The target is a DUF1033 domain-containing protein from Staphylococcaceae.

Target sequence: MYQVAVLKADYEGWWLFEGWQEKLTDVRRFSSEEAMLDYYWELVESMMENFHSYQTGKYDLMAFYNACELEYCEECEEDLQIYYTPICLKNDVFLEVRKNMNI

Starting binder: PSELERRVEALRRRLTYILQTLTLHSAKRGVREGAKKDGVDVAELHRSVMGFYMEREEEIQAMIDVIVIAEVEEALRQ

A model of the two together, with the target as the first chain:
Amino acid sequence: MYQVAVLKADYEGWWLFEGWQEKLTDVRRFSSEEAMLDYYWELVESMMENFHSYQTGKYDLMAFYNACELEYCEECEEDLQIYYTPICLKNDVFLEVRKNMNI
Amino acid sequence: PSELERRVEALRRRLTYILQTLTLHSAKRGVREGAKKDGVDVAELHRSVMGFYMEREEEIQAMIDVIVIAEVEEALRQ
Repeated sequence: MYQVAVLKADYEGWWLFEGWQEKLTDVRRFSSEEAMLDYYWELVESMMENFHSYQTGKYDLMAFYNACELEYCEECEEDLQIYYTPICLKNDVFLEVRKNMNI
Repeated sequence: PSELERRVEALRRRLTYILQTLTLHSAKRGVREGAKKDGVDVAELHRSVMGFYMEREEEIQAMIDVIVIAEVEEALRQ
């Protein structure tokens, strides 16, 4: 079983901090990796149009954000940037997909 | 799993998240404050934060493991 989801957190989703599974939104299921990947890249393209900016990091994941969308963190005693990071899963386990797309 | 095992696992998860979060955001705060002084581009600073955190990741995990082991050892003395 393949999935695409958006990890919404006060950190870039590529860190996959403890409990990241509870931060998944917009979950979509697919029976094949091909269908999952087609949706994943469509989602990425859509998010590039609808968010102010993004950063690329570990696993070539893209963390999208809107500069003024902040949330207060009591432990940190400051406002933190909210990030939306599209990710893929296979059998509920994080699946790295961007490696070697093109040379 | 026993009640003790569930409580220990919950403790490990909570400590892991707290340390991961505080370490990342402390690093981001320090780099951001340095950037204000030097007028450096924010995107370049973000890459520096990622590099700094990745170098510390193993140390963070080792600290968590030590704390969890100590809690398990204390609980088993009961």

All structures here are computed, so every binding outcome is a prediction rather than a measurement.

## Trial 1: Leu24

Q: Binder Leu24 rests against target Trp15 and Phe17. What is the expected outcome of changing leucine 24 to phenylalanine?

A: Probably weaker binding than the starting design, which remains the current lead. The variant has no reliably modelled pose. A rigid ring may fit poorly where leucine nestles against the two aromatics.

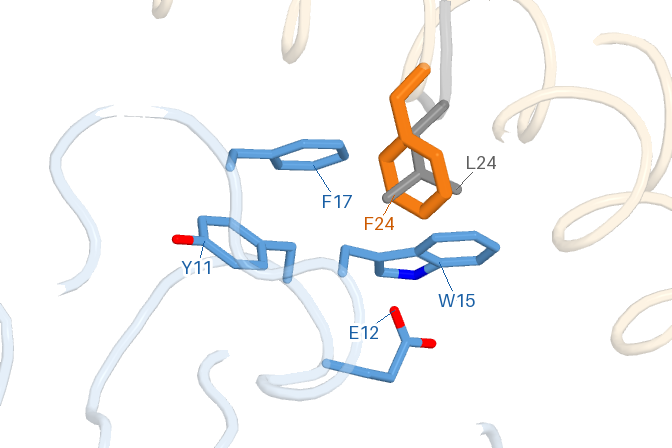
Leucine 24 (gray) to phenylalanine (orange), with target residues including Trp15 and Phe17 in blue. Each close-up shows one of several predicted models, with close polar atoms joined by dashes; some don't hold up in repeat predictions, and the text doesn't count them.

## Trial 2: His46, Tyr53 and Val72

Q: Binder His46 hydrogen-bonds to target Gln55, Tyr53 touches target Trp15 and Phe17, and Val72 has no lasting contact. Does changing histidine 46 to lysine, tyrosine 53 to methionine and valine 72 to isoleucine sacrifice binding strength?

A: No, predicted strength is roughly preserved, and the current lead stays. Lys46 lets go of target Gln55, Met53 keeps both aromatic contacts, and Ile72 adds none. The Gln55 contact may be dispensable, though the substitutions could offset one another.

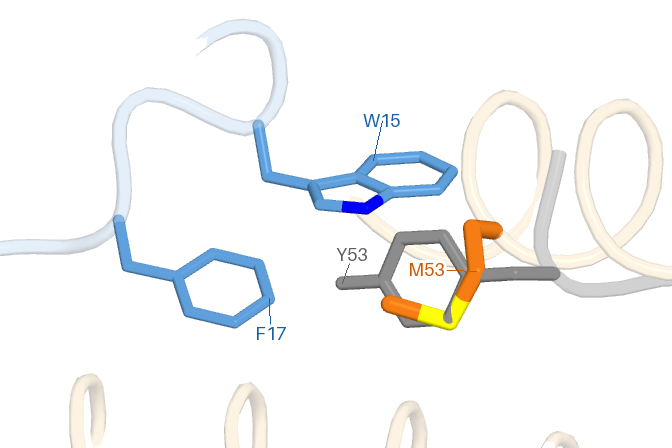
Tyrosine 53 to methionine, beside target Trp15 and Phe17.

## Trial 3: Lys28, His46 and Tyr53

Q: Binder Lys28 pairs with target Glu12, while His46 meets target Gln55 and Tyr53 meets the aromatic pair. Should I prioritize combining lysine 28 to histidine, histidine 46 to asparagine and tyrosine 53 to isoleucine?

A: No, predicted binding falls, and the pose is uncertain. Histidine is shorter than lysine and mostly neutral, so a lost salt bridge is plausible, but no single substitution can be blamed.

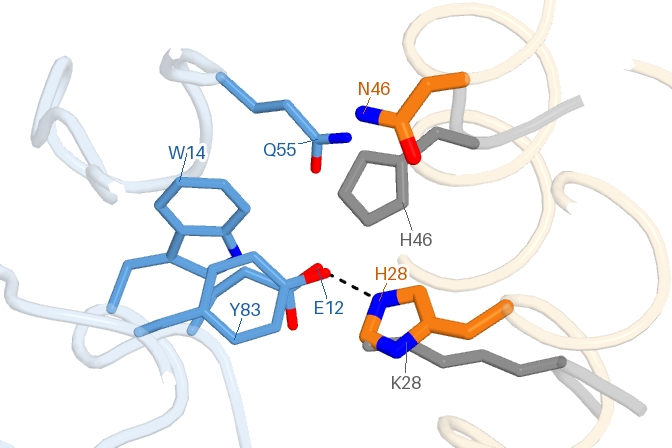
Histidine 46 to asparagine and lysine 28 to histidine, with target Glu12, Trp14, Gln55 and Tyr83.

## Trial 4: Arg29

Q: Binder Arg29 forms a salt bridge with target Glu78 and a hydrogen bond to the backbone of target Cys76. Where does arginine 29 to lysine stand against the current lead?

A: About level in predicted binding, so it is not adopted. Lys29 only grazes target Glu78, suggesting that arginine's exact bonds are not essential, at least while the positive charge remains.

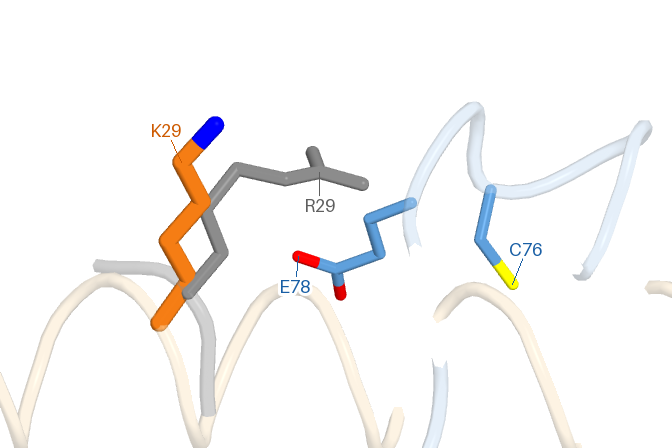
Arginine 29 to lysine, near target Cys76 and Glu78.

## Trial 5: Gln20

Q: Binder Gln20 lies against target Phe17 and hydrogen-bonds to the backbone of target Glu18. What happens when the binder carries glutamine 20 to tyrosine?

A: Binding probably deteriorates sharply, and no dependable pose emerges. Tyrosine is likely too bulky to reproduce the backbone bond made by glutamine's slender amide.

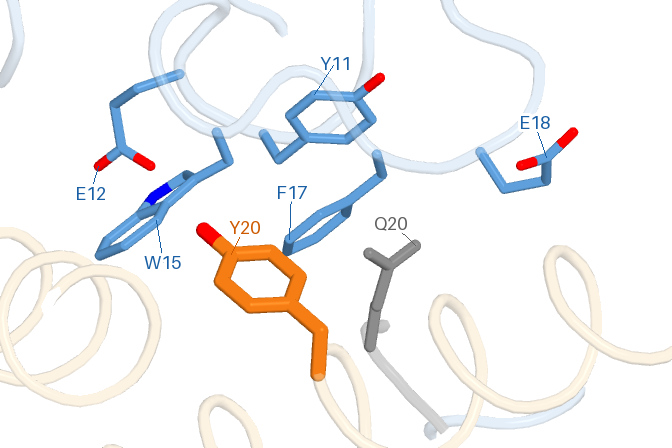
Glutamine 20 to tyrosine, overlaid on the earlier design's pose near target Trp15, Phe17 and Glu18.

## Trial 6: Arg13, Leu22 and Glu57

Q: Binder Arg13 forms a salt bridge with target Glu18, Leu22 touches target Glu75 and Cys76, and Glu57 has no stable partner on the target. What if I introduce arginine 13 to alanine, leucine 22 to isoleucine and glutamate 57 to lysine?

A: Predicted binding decreases, with the pose unresolved. Alanine cannot keep the salt bridge, and isoleucine's branching may alter the packing, but these effects cannot be separated.

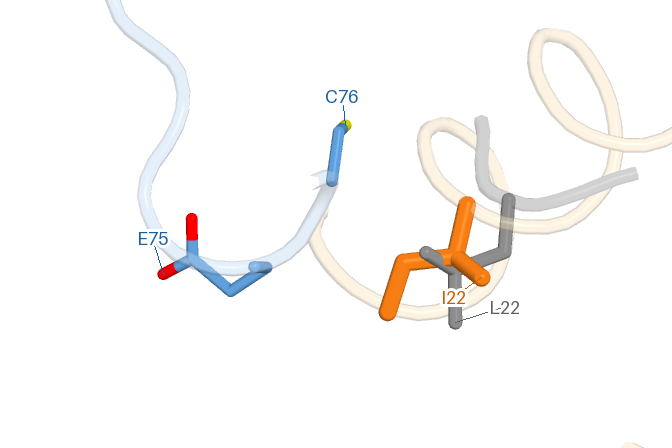
Leucine 22 to isoleucine, beside target Glu75 and Cys76.

## Trial 7: Arg29, Met54 and Glu57

Q: Binder Arg29 engages target Cys76 and Glu78, while binder Met54 and Glu57 lack consistent contacts. What is the expected outcome of arginine 29 to glycine, methionine 54 to valine and glutamate 57 to proline?

A: Probably greatly diminished binding, with no trustworthy pose. Glycine removes a charged side chain and may loosen the first helix, while proline may kink the second. Valine also suits helices poorly, so all three could contribute.

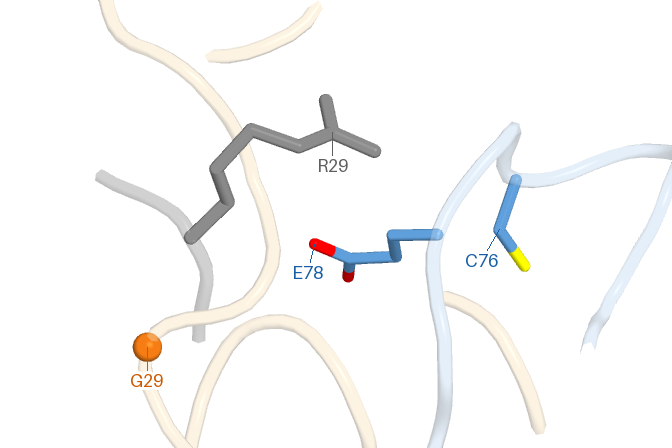
Arginine 29 to glycine, overlaid on the earlier design's pose near target Cys76 and Glu78.

## Trial 8: His25

Q: Binder His25 hydrogen-bonds to the backbone of target Asp10 and sits against target Cys76 and Leu80. Does histidine 25 to isoleucine sacrifice binding strength?

A: Yes, a great deal of predicted strength is lost, and the binder cannot be placed reliably. Histidine seems to do two jobs, offering a flat packing surface and a hydrogen-bonding nitrogen. Isoleucine has neither that shape nor that polarity.

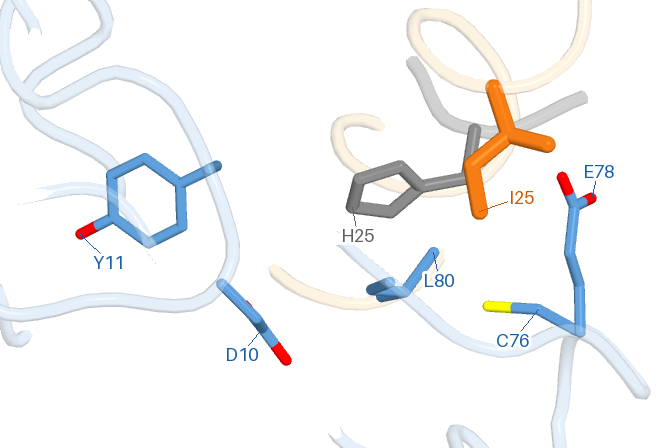
Histidine 25 to isoleucine, among target residues including Asp10, Cys76 and Leu80.

## Trial 9: Ile69

Q: Binder Ile69, on the second helix, makes no sustained contact with the target. Where does isoleucine 69 to glutamate stand against the current lead?

A: Far ahead in predicted binding, and it becomes the current lead. Glu69 also stays off the target, but binder Met54 now meets target Lys58, and binder Glu57 meets target Trp15. The helix may settle differently, although no contact at position 69 explains the gain.

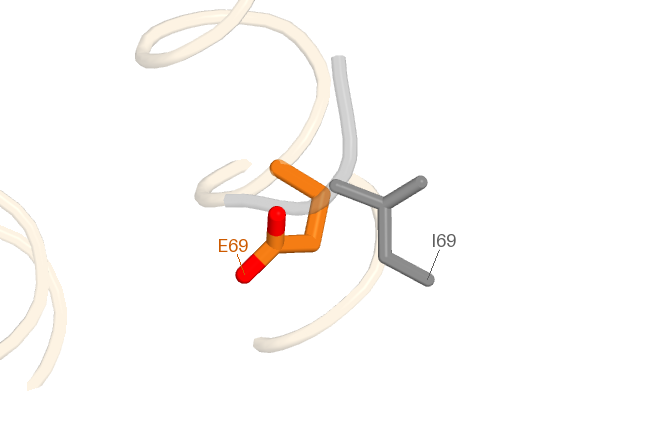
Isoleucine 69 to glutamate, with the old binder overlaid on the new pose and no target residue close enough to draw.

## Trial 10: Asp38

Q: Binder Asp38, on the first helix, has no regular partner on the target. What happens when the binder carries aspartate 38 to tyrosine?

A: Binding probably improves, and Tyr38 joins Glu69 in the current lead. The tyrosine makes no lasting target contact either, so the interface offers no explanation.

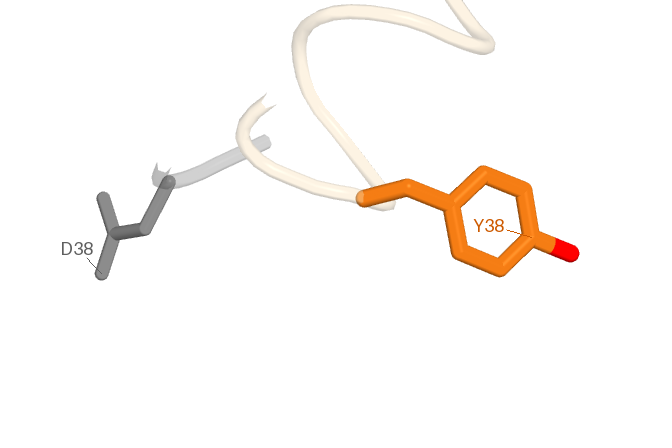
Aspartate 38 to tyrosine, with the old binder overlaid on the new pose and no target residue within drawing range.

## Trial 11: Arg32

Q: Binder Arg32 forms a salt bridge with target Glu78. If I introduce arginine 32 to aspartate, what happens to binding?

A: It is predicted to decrease. Asp32 has no hold on the target. The likely cost is the salt bridge, since a short acidic side chain cannot replace a long basic one opposite a glutamate.

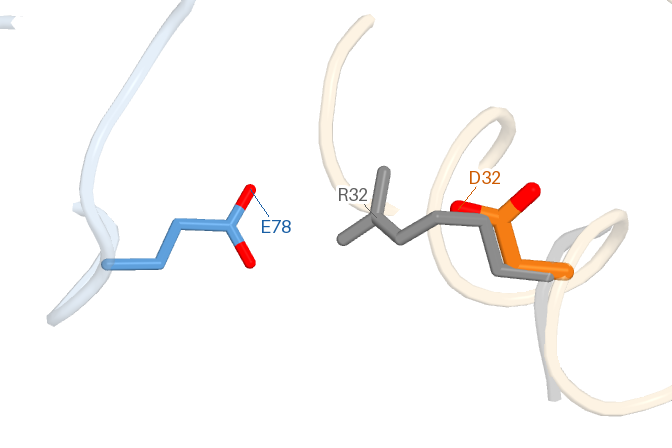
Arginine 32 to aspartate, with target Glu78.

## Trial 12: Met54

Q: In the current lead, binder Met54 leans on target Trp15 and Lys58. What is the expected outcome of methionine 54 to aspartate?

A: Probably diminished binding. Asp54 gains a salt bridge with target Lys58 but loses touch with target Trp15. The new charge pair apparently fails to repay the lost packing against the tryptophan.

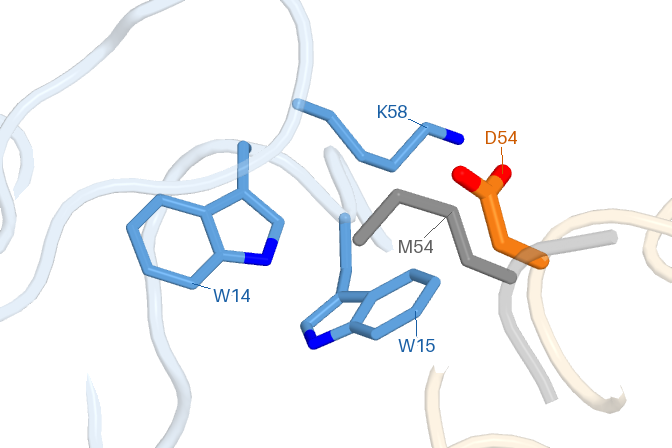
Methionine 54 to aspartate, near target Trp14, Trp15 and Lys58.

## Trial 13: Thr21

Q: Binder Thr21 just brushes target Phe17, Cys73 and Cys76. Should I prioritize threonine 21 to arginine?

A: There is no particular reason to, as predicted binding is about unchanged and the current lead stays. Arg21 forms salt bridges with target Asp10 and Glu75 and rests on target Phe17. Elsewhere, binder Tyr17 and Arg29 gain contacts too. The cost of immobilizing arginine and stripping away its water may cancel these gains.

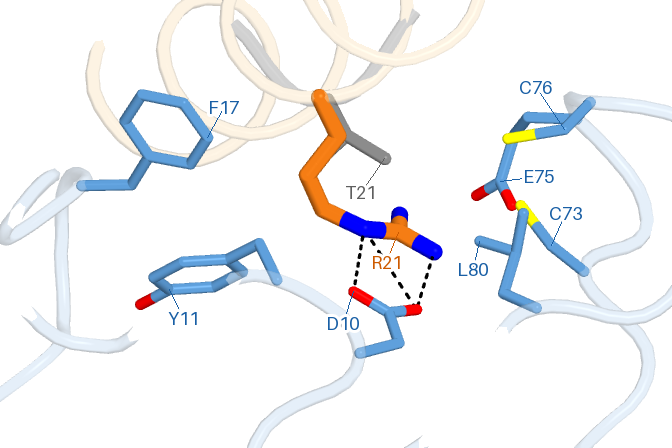
Threonine 21 to arginine, among target residues including Asp10, Phe17 and Glu75.

## Trial 14: Lys28

Q: Binder Lys28 makes a salt bridge with target Glu12. Where does lysine 28 to glutamate stand against the current lead?

A: Far behind in predicted binding. Glu28 puts a negative charge close to target Glu12, and binder Glu57 loses its contact with target Trp15. Turning attraction into repulsion is the likely cause.

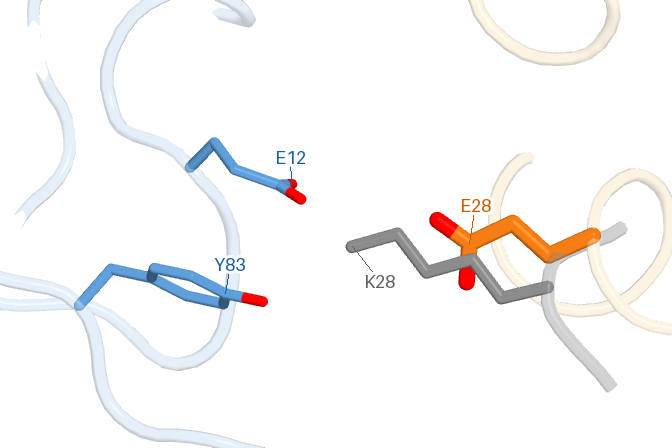
Lysine 28 to glutamate, with target Glu12 and Tyr83.

## Trial 15: Tyr53, Met54 and Glu57

Q: Binder Tyr53, Met54 and Glu57 all touch target Trp15. The latter two also meet target Lys58, with Glu57 forming a salt bridge. What happens with tyrosine 53 to methionine, methionine 54 to isoleucine and glutamate 57 to tryptophan?

A: Binding probably improves, and all three enter the current lead. Each still touches target Trp15, while Ile54 also meets target Gly57 and Lys58, and Trp57 reaches target Phe17. Binder Glu58 takes over the salt bridge to target Lys58. At target Cys76, binder Arg29 regains its backbone bond and binder Leu22 loses contact. Fuller coverage of the aromatic pair may explain the gain, but no one substitution can claim it.

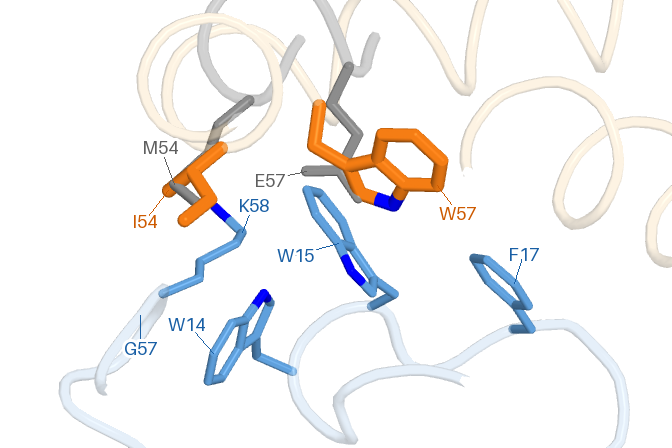
Methionine 54 to isoleucine and glutamate 57 to tryptophan, near target Trp15, Phe17, Gly57 and Lys58.

## Trial 16: Ile54

Q: Binder Ile54 sits against target Trp15, Gly57 and Lys58. If I introduce isoleucine 54 to glutamine, what happens to binding?

A: Predicted binding stays about the same, so the current lead keeps Ile54. Gln54 touches target Trp14, Trp15 and Lys58, with hydrogen bonds to that lysine, and binder Trp57 bonds to the backbone of target Trp15. Unlike aspartate, glutamine preserves the Trp15 packing, which may be why it is tolerated.

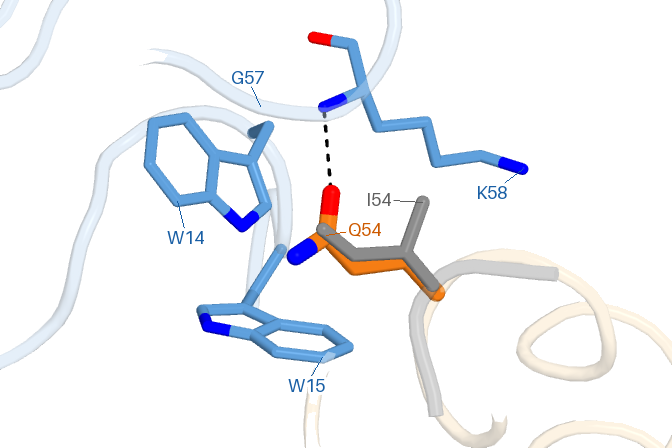
Isoleucine 54 to glutamine, with target Trp14, Trp15, Gly57 and Lys58.

## Trial 17: Gln20, Met50 and Ile54

Q: Binder Gln20 engages target Phe17 and Glu18, Met50 skims target Trp15, and Ile54 meets target Trp15, Gly57 and Lys58. What is the expected outcome of glutamine 20 to tyrosine, methionine 50 to phenylalanine and isoleucine 54 to valine?

A: Probably much weaker binding, without a well-defined pose. Tyr20 is the main suspect because it caused a large predicted loss alone in trial 5, though the other substitutions may contribute.

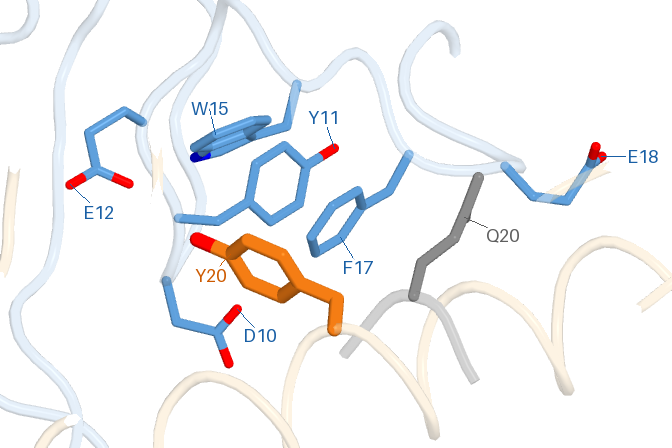
Glutamine 20 to tyrosine, overlaid on the earlier design's pose with target residues including Phe17 and Glu18.

## What this target wants

The best design overall carries aspartate 38 to tyrosine, tyrosine 53 to methionine, methionine 54 to isoleucine, glutamate 57 to tryptophan and isoleucine 69 to glutamate. Its interface is modelled with confidence, and its predicted binding is far better than the starting binder's.

Final binder: PSELERRVEALRRRLTYILQTLTLHSAKRGVREGAKKYGVDVAELHRSVMGFMIERWEEIQAMIDVIVEAEVEEALRQ

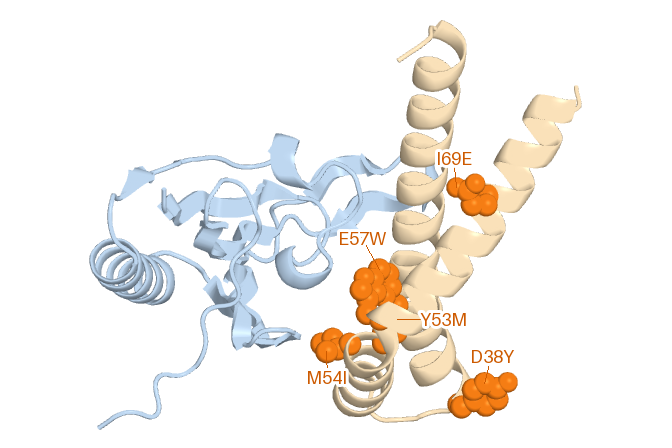
The final complex, with the target in pale blue, the binder in pale orange and side chains that differ from the start as orange spheres.

The predictions favor covering target Trp15 and Phe17 from both helices, using binder Tyr17, Gln20 and Leu24 on the first and Met53, Ile54 and Trp57 on the second. Binder position 54 accepts isoleucine or glutamine, both of which reach the target tryptophan. Binder Gln20 and His25 combine packing with hydrogen bonds to the target backbone and look especially worth keeping.

They also favor positive side chains opposite the target's glutamates: binder Lys28 facing Glu12, binder Arg32 and either arginine or lysine at 29 facing Glu78, and, less certainly, binder Arg13 facing Glu18. Away from the contact surface, binder Glu69 and Tyr38 improve predicted binding for reasons that remain unclear.

On the binder, the predictions argue against bulky rings at 20 and 24, isoleucine at 25, and acidic residues at 28, 32 and 54. Helix-breaking residues also look risky, and extra salt bridges or hydrogen bonds do not by themselves ensure stronger predicted binding.